# Reshaping a minibinder against a phage tail protein

The target is phage major tail protein 2 from Sphingomonas, possibly just one domain of it: MATERGADWRIEVKGTGDDYDPIGGEISFDWSRSSNEIDESTKDDGQYGSTSFGQQKITFRVNGNVKLPDPGLSAIASVSKASPPETIIRVTKGAIVKYEGPVAVGNFSSTHPKDGPVTYTFDMANKGAPTVDNFAAAA

The starting design is a 66-residue minibinder: SRERHIRILKEALRNVPPDAPQYNILFLNLVAAGDAESVRSIARSYPEIVERNREYLREYFPELVQ

Predicted starting complex, target first:
């Protein structure tokens, strides 16, 4: 099978102890990576400079419909009001861990339409290096 | 367990303002977990949350909605 399906991928939040709680229901998320540009030019380099890339920033933008009970989502809601608003997450496909590491949680919101499901959104950003960072990992 | 989830929810609800979006999500988890005493107490103290979630509450706590 050549096409990855979004429904096979899950975000899990570390609970108490060593267990992870998946965020339940219909989850959709974007996984993004960016890098800082580093100017290594000197005055002696002339007209053309030199560029390299430094620290990476990894972000996740998450949204979904609320389906309860959902211990993973409740953990995110609680953490987003904590000080600091930090936790450890995994991104998994079945048993395969594609990302694991500490993140900061922010921009939590929900919608409550008269007709239709309650929805949620939130953002996460890495807090230092992940312990696993392998988008293409396979069994 | 359900009991552990309820304890965590009640602790979190003490630390989140009732007008924060996190509060509504935590409240709905508490409703689904079935802590009737806490749900009724919150409904009395913050009636807007009842109106906001009346369809969900009608299924689980019909006495709180009309």
């Amino acid at each position: 099978m050549a096409t990855e399906r979004g429904a096979d991928w899950r975000i899990e939040v570390k609970g108490t102890g060593d267990d992870y709680d998946p965020i339940g229901g219909e989850i959709s998320f974007d996984w993004s990576r960016s890098s800082n540009e580093i100017d290594e030019s000197t005055k002696d380099d002339g007209q053309y400079g030199s560029t390299s890339f430094g620290q990476q920033k990894i972000t996740f933008r998450v949204n979904g419909n609320v389906k309860l009970p959902d211990p993973g989502l409740s953990a995110i809601a609680s953490v987003s009001k904590a000080s600091p608003p930090e936790t450890i997450i995994r991104v998994t496909k079945g048993a395969i861990v594609k990302y694991e590491g500490p993140v900061a949680v922010g921009n939590f919101s929900s919608t409550h339409p008269k007709d239709g499901p309650v929805t949620y959104t939130f953002d996460m950003a890495n807090k230092g290096a992940p312990t696993v960072d392998n988008f293409a990992a396979a069994a | 367990s359900r009991e552990r989830h309820i304890r965590i929810l009640k602790e979190a609800l003490r630390n989140v303002p009732p007008d924060a979006p996190q509060y509504n999500i935590l409240f709905l988890n508490l409703v689904a977990a079935g802590d009737a005493e806490s749900v009724r107490s919150i409904a009395r103290s913050y009636p807007e949350i009842v109106e906001r979630n009346r369809e969900y509450l009608r299924e689980y706590f019909p006495e709180l909605v009309q």

On the target, the site combines a helical stretch from P71 to K81, the loop before it (L68 to D70), and a strand and loop region from F108 to V118. The binder lays its second helix across this surface, with its first and fourth helices at the edges.

Every structure and outcome here is a computational prediction, and none comes from an assay. Each mutant is built on, and compared with, the best design so far, which I call the working design. Substitutions always refer to the binder.

## 1. Q22K

Introduce Q22K and what you get is a decline in predicted binding. Q22, in helix 2, rests against the target's A77, K81 and F108 and hydrogen-bonds to S80. The mutant has no reliable docked position, but a plausible problem is the new positive charge beside K81. Q22 stays.

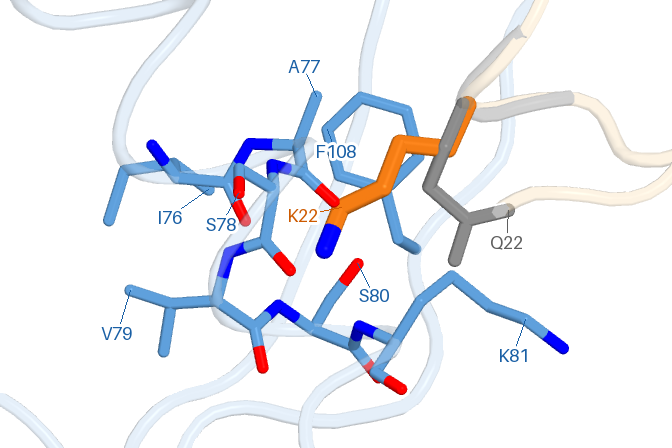
Q22K overlaid on the earlier pose near target S80, K81 and F108, with the old side chain gray, the new one orange and target residues blue. The close-ups each come from a single predicted structure, whose polar contacts are dashed; the description keeps to bonds found in a majority of the models.

## 2. P17Y, Q22L and R52Q

Together, P17Y, Q22L and R52Q render the binder less potent in the prediction. The binder's loop residue P17 normally touches target K81, while R52 in helix 4 leans on target H112. Leucine at 22 cannot form glutamine's hydrogen bond to S80, though with three changes and an uncertain pose, none can be singled out.

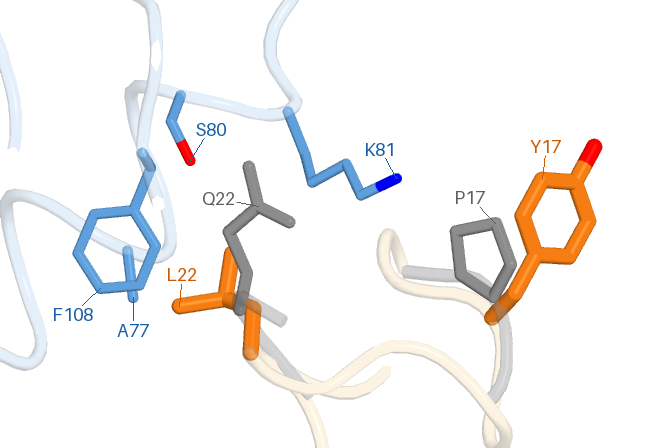
Q22L and P17Y beside target A77, S80, K81 and F108.

## 3. Q22E and N29M

Let's talk about Q22E with N29M. The pair hurts predicted binding. N29, in helix 2, contacts target L68 and S74 and hydrogen-bonds to the backbone of D70. Methionine lacks the amide for that bond, whereas glutamate at 22 could in principle still accept one from S80. The mutant finds no clear placement to test either idea.

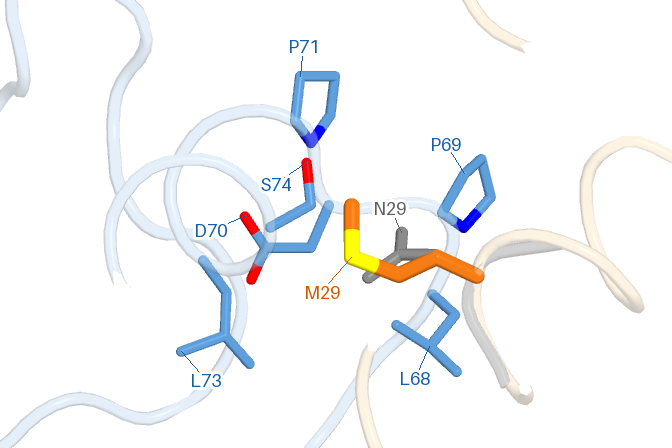
N29M laid onto the earlier pose, among target L68, D70 and S74.

## 4. I25L and N29S

The computed effect of I25L plus N29S is reduced target engagement. I25 sits mid-site against the target's L73, A77, F108 and S110. Leucine is just as greasy but branches differently, and serine at 29 may be too short to reach the D70 backbone. Either could explain why the docking becomes uncertain.

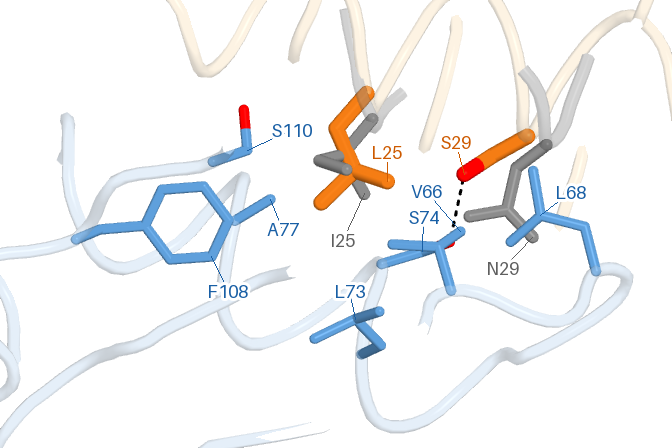
I25L and N29S with target L68, L73, S74, A77 and F108.

## 5. N29Q

Carrying N29Q, the binder is impaired in modelled binding relative to the working design. Glutamine keeps the amide and adds just one methylene, yet the complex no longer settles convincingly. I infer that the spot beside target L68, D70 and S74 needs asparagine's particular reach as well as its polarity.

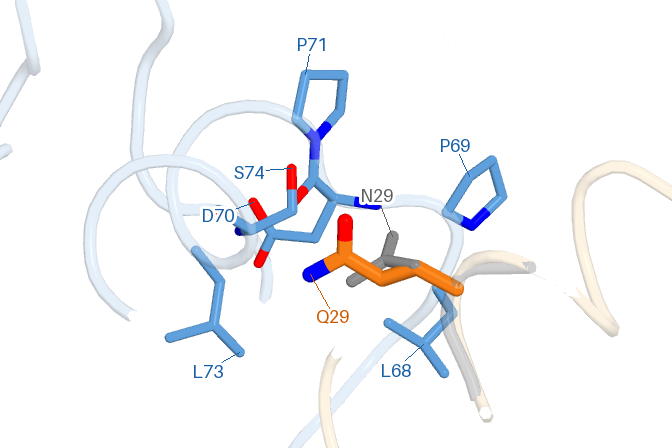
N29Q superimposed on the earlier pose near target L68, D70 and S74.

## 6. H5R, N29F and Y56F

The way I see it, combining H5R, N29F and Y56F is a loss for predicted binding. H5, in helix 1, touches target P71 and hydrogen-bonds to S74, and Y56, in helix 4, lies against L68. No trustworthy pose emerges. Swapping the small amide at 29 for a bulky ring is a reasonable suspect, but the other two substitutions may contribute.

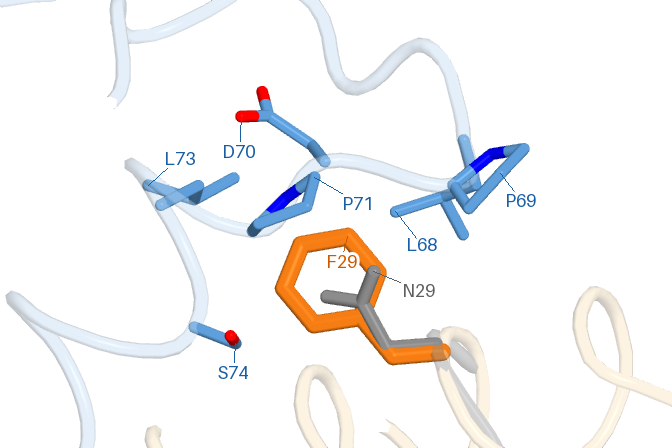
N29F placed on the earlier pose, next to target L68, D70 and S74.

## 7. R4E, L26F and R52K

Introduce R4E, L26F and R52K and you get weaker predicted binding. In the working design, R4 hydrogen-bonds to target T16, L26 covers S74 and A77, and R52 meets H112. The mutant reverses a charge, enlarges a hydrophobic side chain and shortens a basic one. Without a dependable pose, their effects cannot be separated.

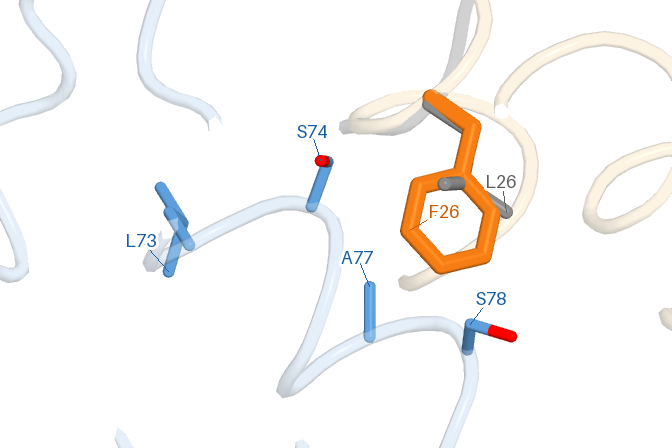
L26F overlaid on the earlier pose, facing target S74 and A77.

## 8. E55Q and F61M

E55Q and F61M render the binder more potent in the prediction. E55, in helix 4, puts a negative charge near the target's D115. Glutamine removes that like-charge pairing and hydrogen-bonds to the backbone of G116. Loop position 61 has no lasting target contact before or after, so E55Q is the likelier cause, although it is not tested alone. Both substitutions enter the working design.

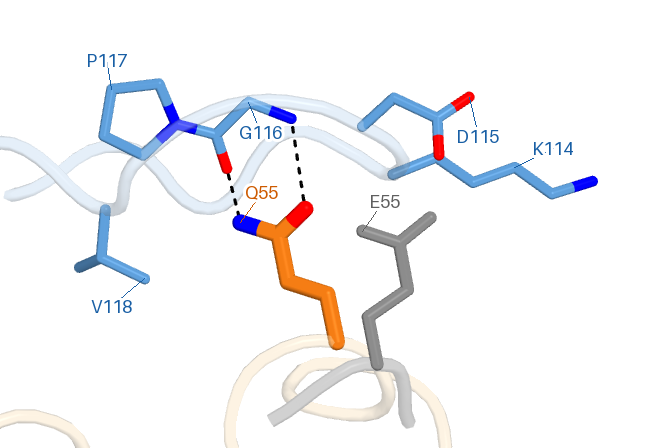
E55Q beside the target loop containing D115 and G116.

## 9. N29E and Q55E

Let's talk about N29E with Q55E. This pair badly hurts predicted binding, and the binder's placement becomes unreliable. Glutamate at 29 cannot donate asparagine's hydrogen bond to the target's D70 backbone, and it brings a negative charge toward that aspartate. Q55E restores the acid that sat near D115. Both could be repulsive.

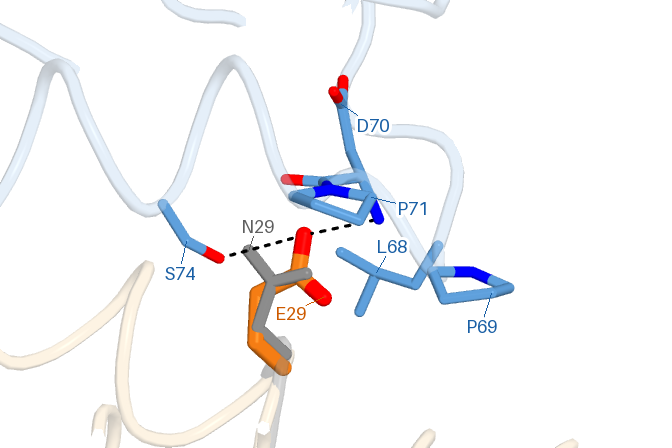
N29E with target L68, P69, D70 and S74.

## 10. A12L and Q22M

With A12L and Q22M, computed target engagement is sharply reduced. A12, in helix 1, only grazes target S78, and leucine may need more room than is available. Methionine at 22 gives up the polar tip that bonds to S80. These remain guesses, since the two changes come together and yield no credible pose.

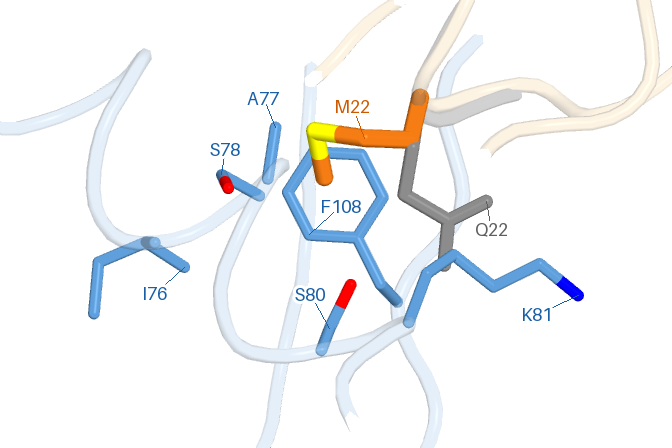
Q22M set onto the earlier pose near target A77, S80, K81 and F108.

## 11. A32F

Carrying A32F, the binder is severely impaired in modelled binding. A32, in helix 2, nestles against the target's L68 and P69. The mutant cannot be docked with confidence, which suggests that this close approach suits a methyl group and leaves no space for a phenyl ring.

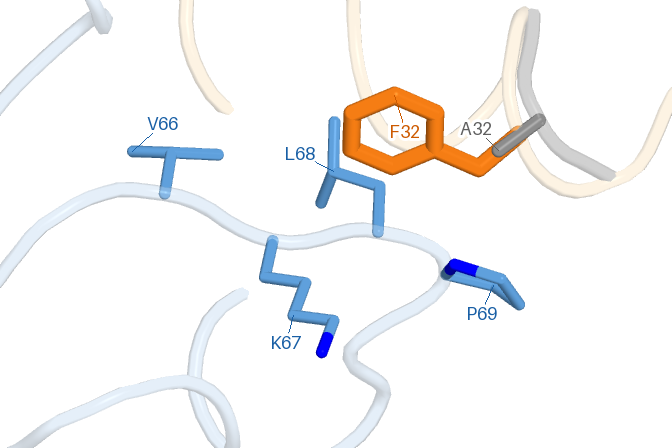
A32F superimposed on the earlier pose beside target L68 and P69.

## 12. H5F

The way I see it, H5F is a large gain for predicted binding. Phenylalanine keeps the contact with target P71 while giving up histidine's hydrogen bond to S74. Aromatic rings stack well against proline, and a nonpolar ring may suit that surface better. Elsewhere, the binder's Y56 picks up target V66 and P117 and its N29 loses L68, so a small reseating may also help. F5 is carried forward.

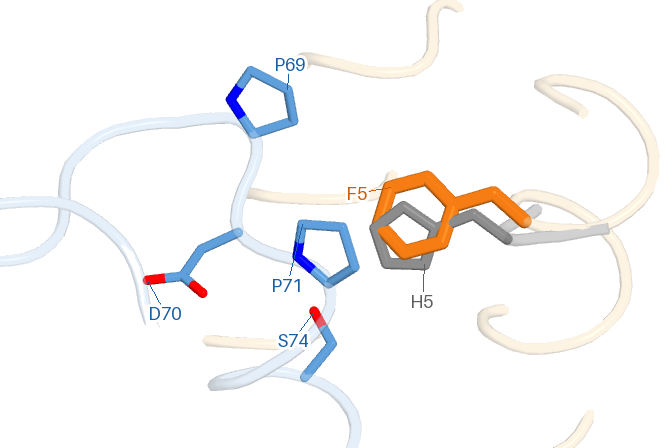
H5F next to target P71 and S74.

## 13. L28G

Introduce L28G and what you get is a steep decline in predicted binding. L28, in helix 2, lies against target L68. Glycine removes that hydrophobic contact and also tends to destabilize helices. Either effect could account for the lack of a settled pose.

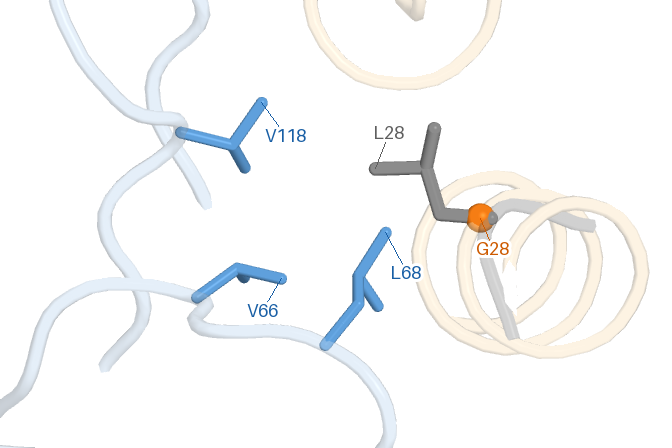
L28G laid onto the earlier pose near target V66, L68 and V118.

## 14. P21S, Q22E and Y56V

P21S, Q22E and Y56V render the binder more potent in the prediction. S21, early in helix 2, keeps proline's contacts with target F108 and S109. E22 retains glutamine's neighbors and the S80 hydrogen bond, and its charge may complement K81. That would fit the Q22K result, and it hints that N29M was the trouble in mutant 3.

V56 only brushes target L68 and V118, surrendering tyrosine's broader packing and its hydrogen bonds to the V66 and V118 backbones. The binder's Y60 also loses its bond to the L68 backbone. Meanwhile, binder F5, I25 and L28 gain contact with target S74, S110 and V118, respectively. No single substitution can take the credit, and all three join the working design.

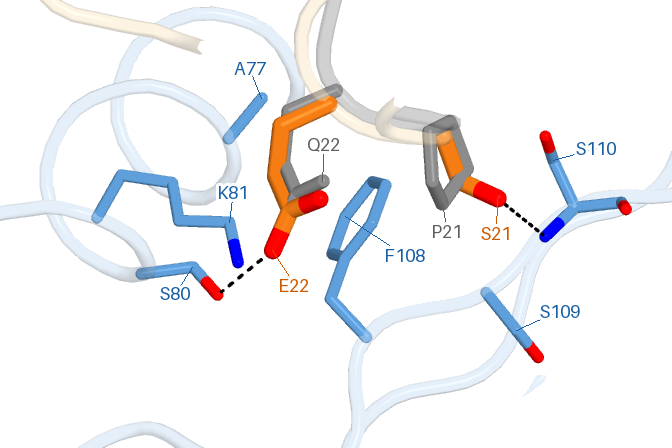
Q22E and P21S with target S80, K81, F108 and S109.

## 15. F5R

Let's talk about F5R. It greatly hurts predicted binding. F5 now covers the target's P71 and S74, and a flexible, charged arginine leaves the pose in doubt. Taken with H5F, this suggests a preference for a flat, nonpolar ring here.

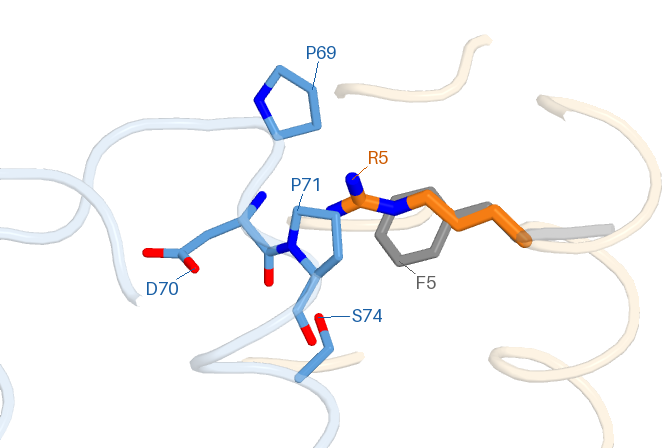
F5R overlaid on the earlier pose near target P71 and S74.

## 16. S21T and N29S

The computed effect of S21T plus N29S is a large drop in target engagement, with no convincing pose. Threonine adds a branch beside target F108 and S109. Serine shortens a side chain that now hydrogen-bonds to both S74 and the D70 backbone. Every replacement of N29 has accompanied a predicted loss, so I suspect N29S, though S21T is not cleared.

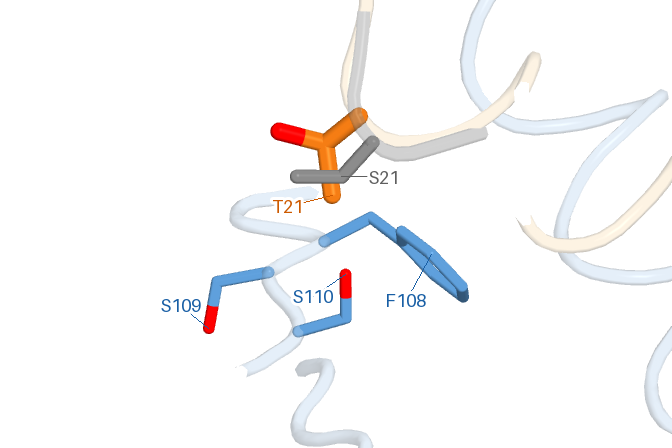
S21T beside target F108, S109 and S110.

## 17. L26V

Carrying L26V, the binder is impaired in modelled binding. The shorter valine hardly reaches target S74 and A77, which leucine covers, and binder F5 loses S74 too. New hydrogen bonds, from binder S21 to target S110 and from Q55 to the K114 backbone, apparently do not make up for the lost packing. L26 stays.

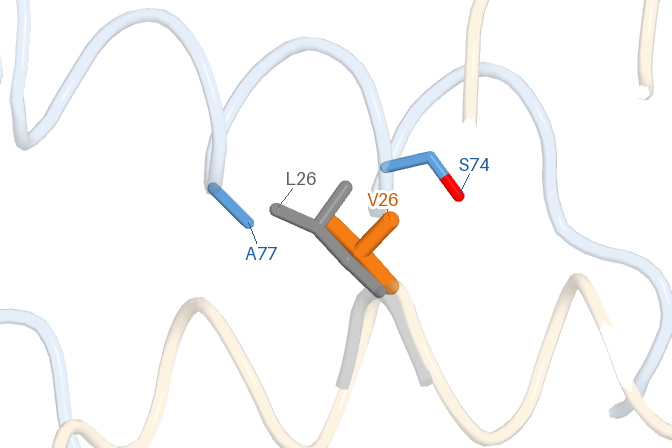
L26V facing target S74 and A77.

## The final design

The best design overall is mutant 14, which carries H5F, P21S, Q22E, E55Q, Y56V and F61M. Its modelled interface is confident, and it is predicted to bind far better than the starting design.

Its sequence is: SRERFIRILKEALRNVPPDASEYNILFLNLVAAGDAESVRSIARSYPEIVERNRQVLREYMPELVQ

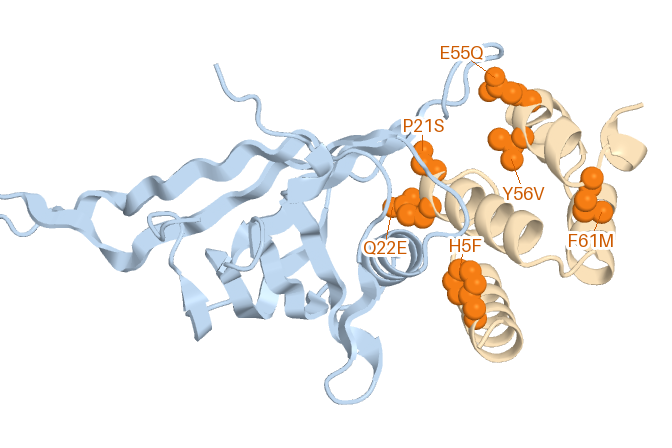
The final complex, with the target pale blue, the binder pale orange and side chains that differ from the start shown as orange spheres.

## What this target wants

The predictions favor an interface carried by the binder's second helix. I25 fills the patch formed by target L73, A77, F108 and S110, L26 spans S74 and A77, and L28 covers L68 and V118. These positions seem to need full-sized aliphatic side chains, and trimming 26 or 28 costs predicted binding. Position 32 does better small, against L68 and P69, while position 5 favors phenylalanine against P71.

The favored polar groups are precisely placed: asparagine at 29 for S74 and the D70 backbone, a hydrogen-bond acceptor such as glutamate at 22 near S80 and K81, and neutral glutamine at 55 for the P113 and G116 backbones. The evidence at 22 and 55 comes mostly from combined substitutions, so it is less firm.

The predictions argue against a positive charge at 5 or 22, a bulky ring at 32, an acid facing the target's D115, and even a conservative replacement of N29.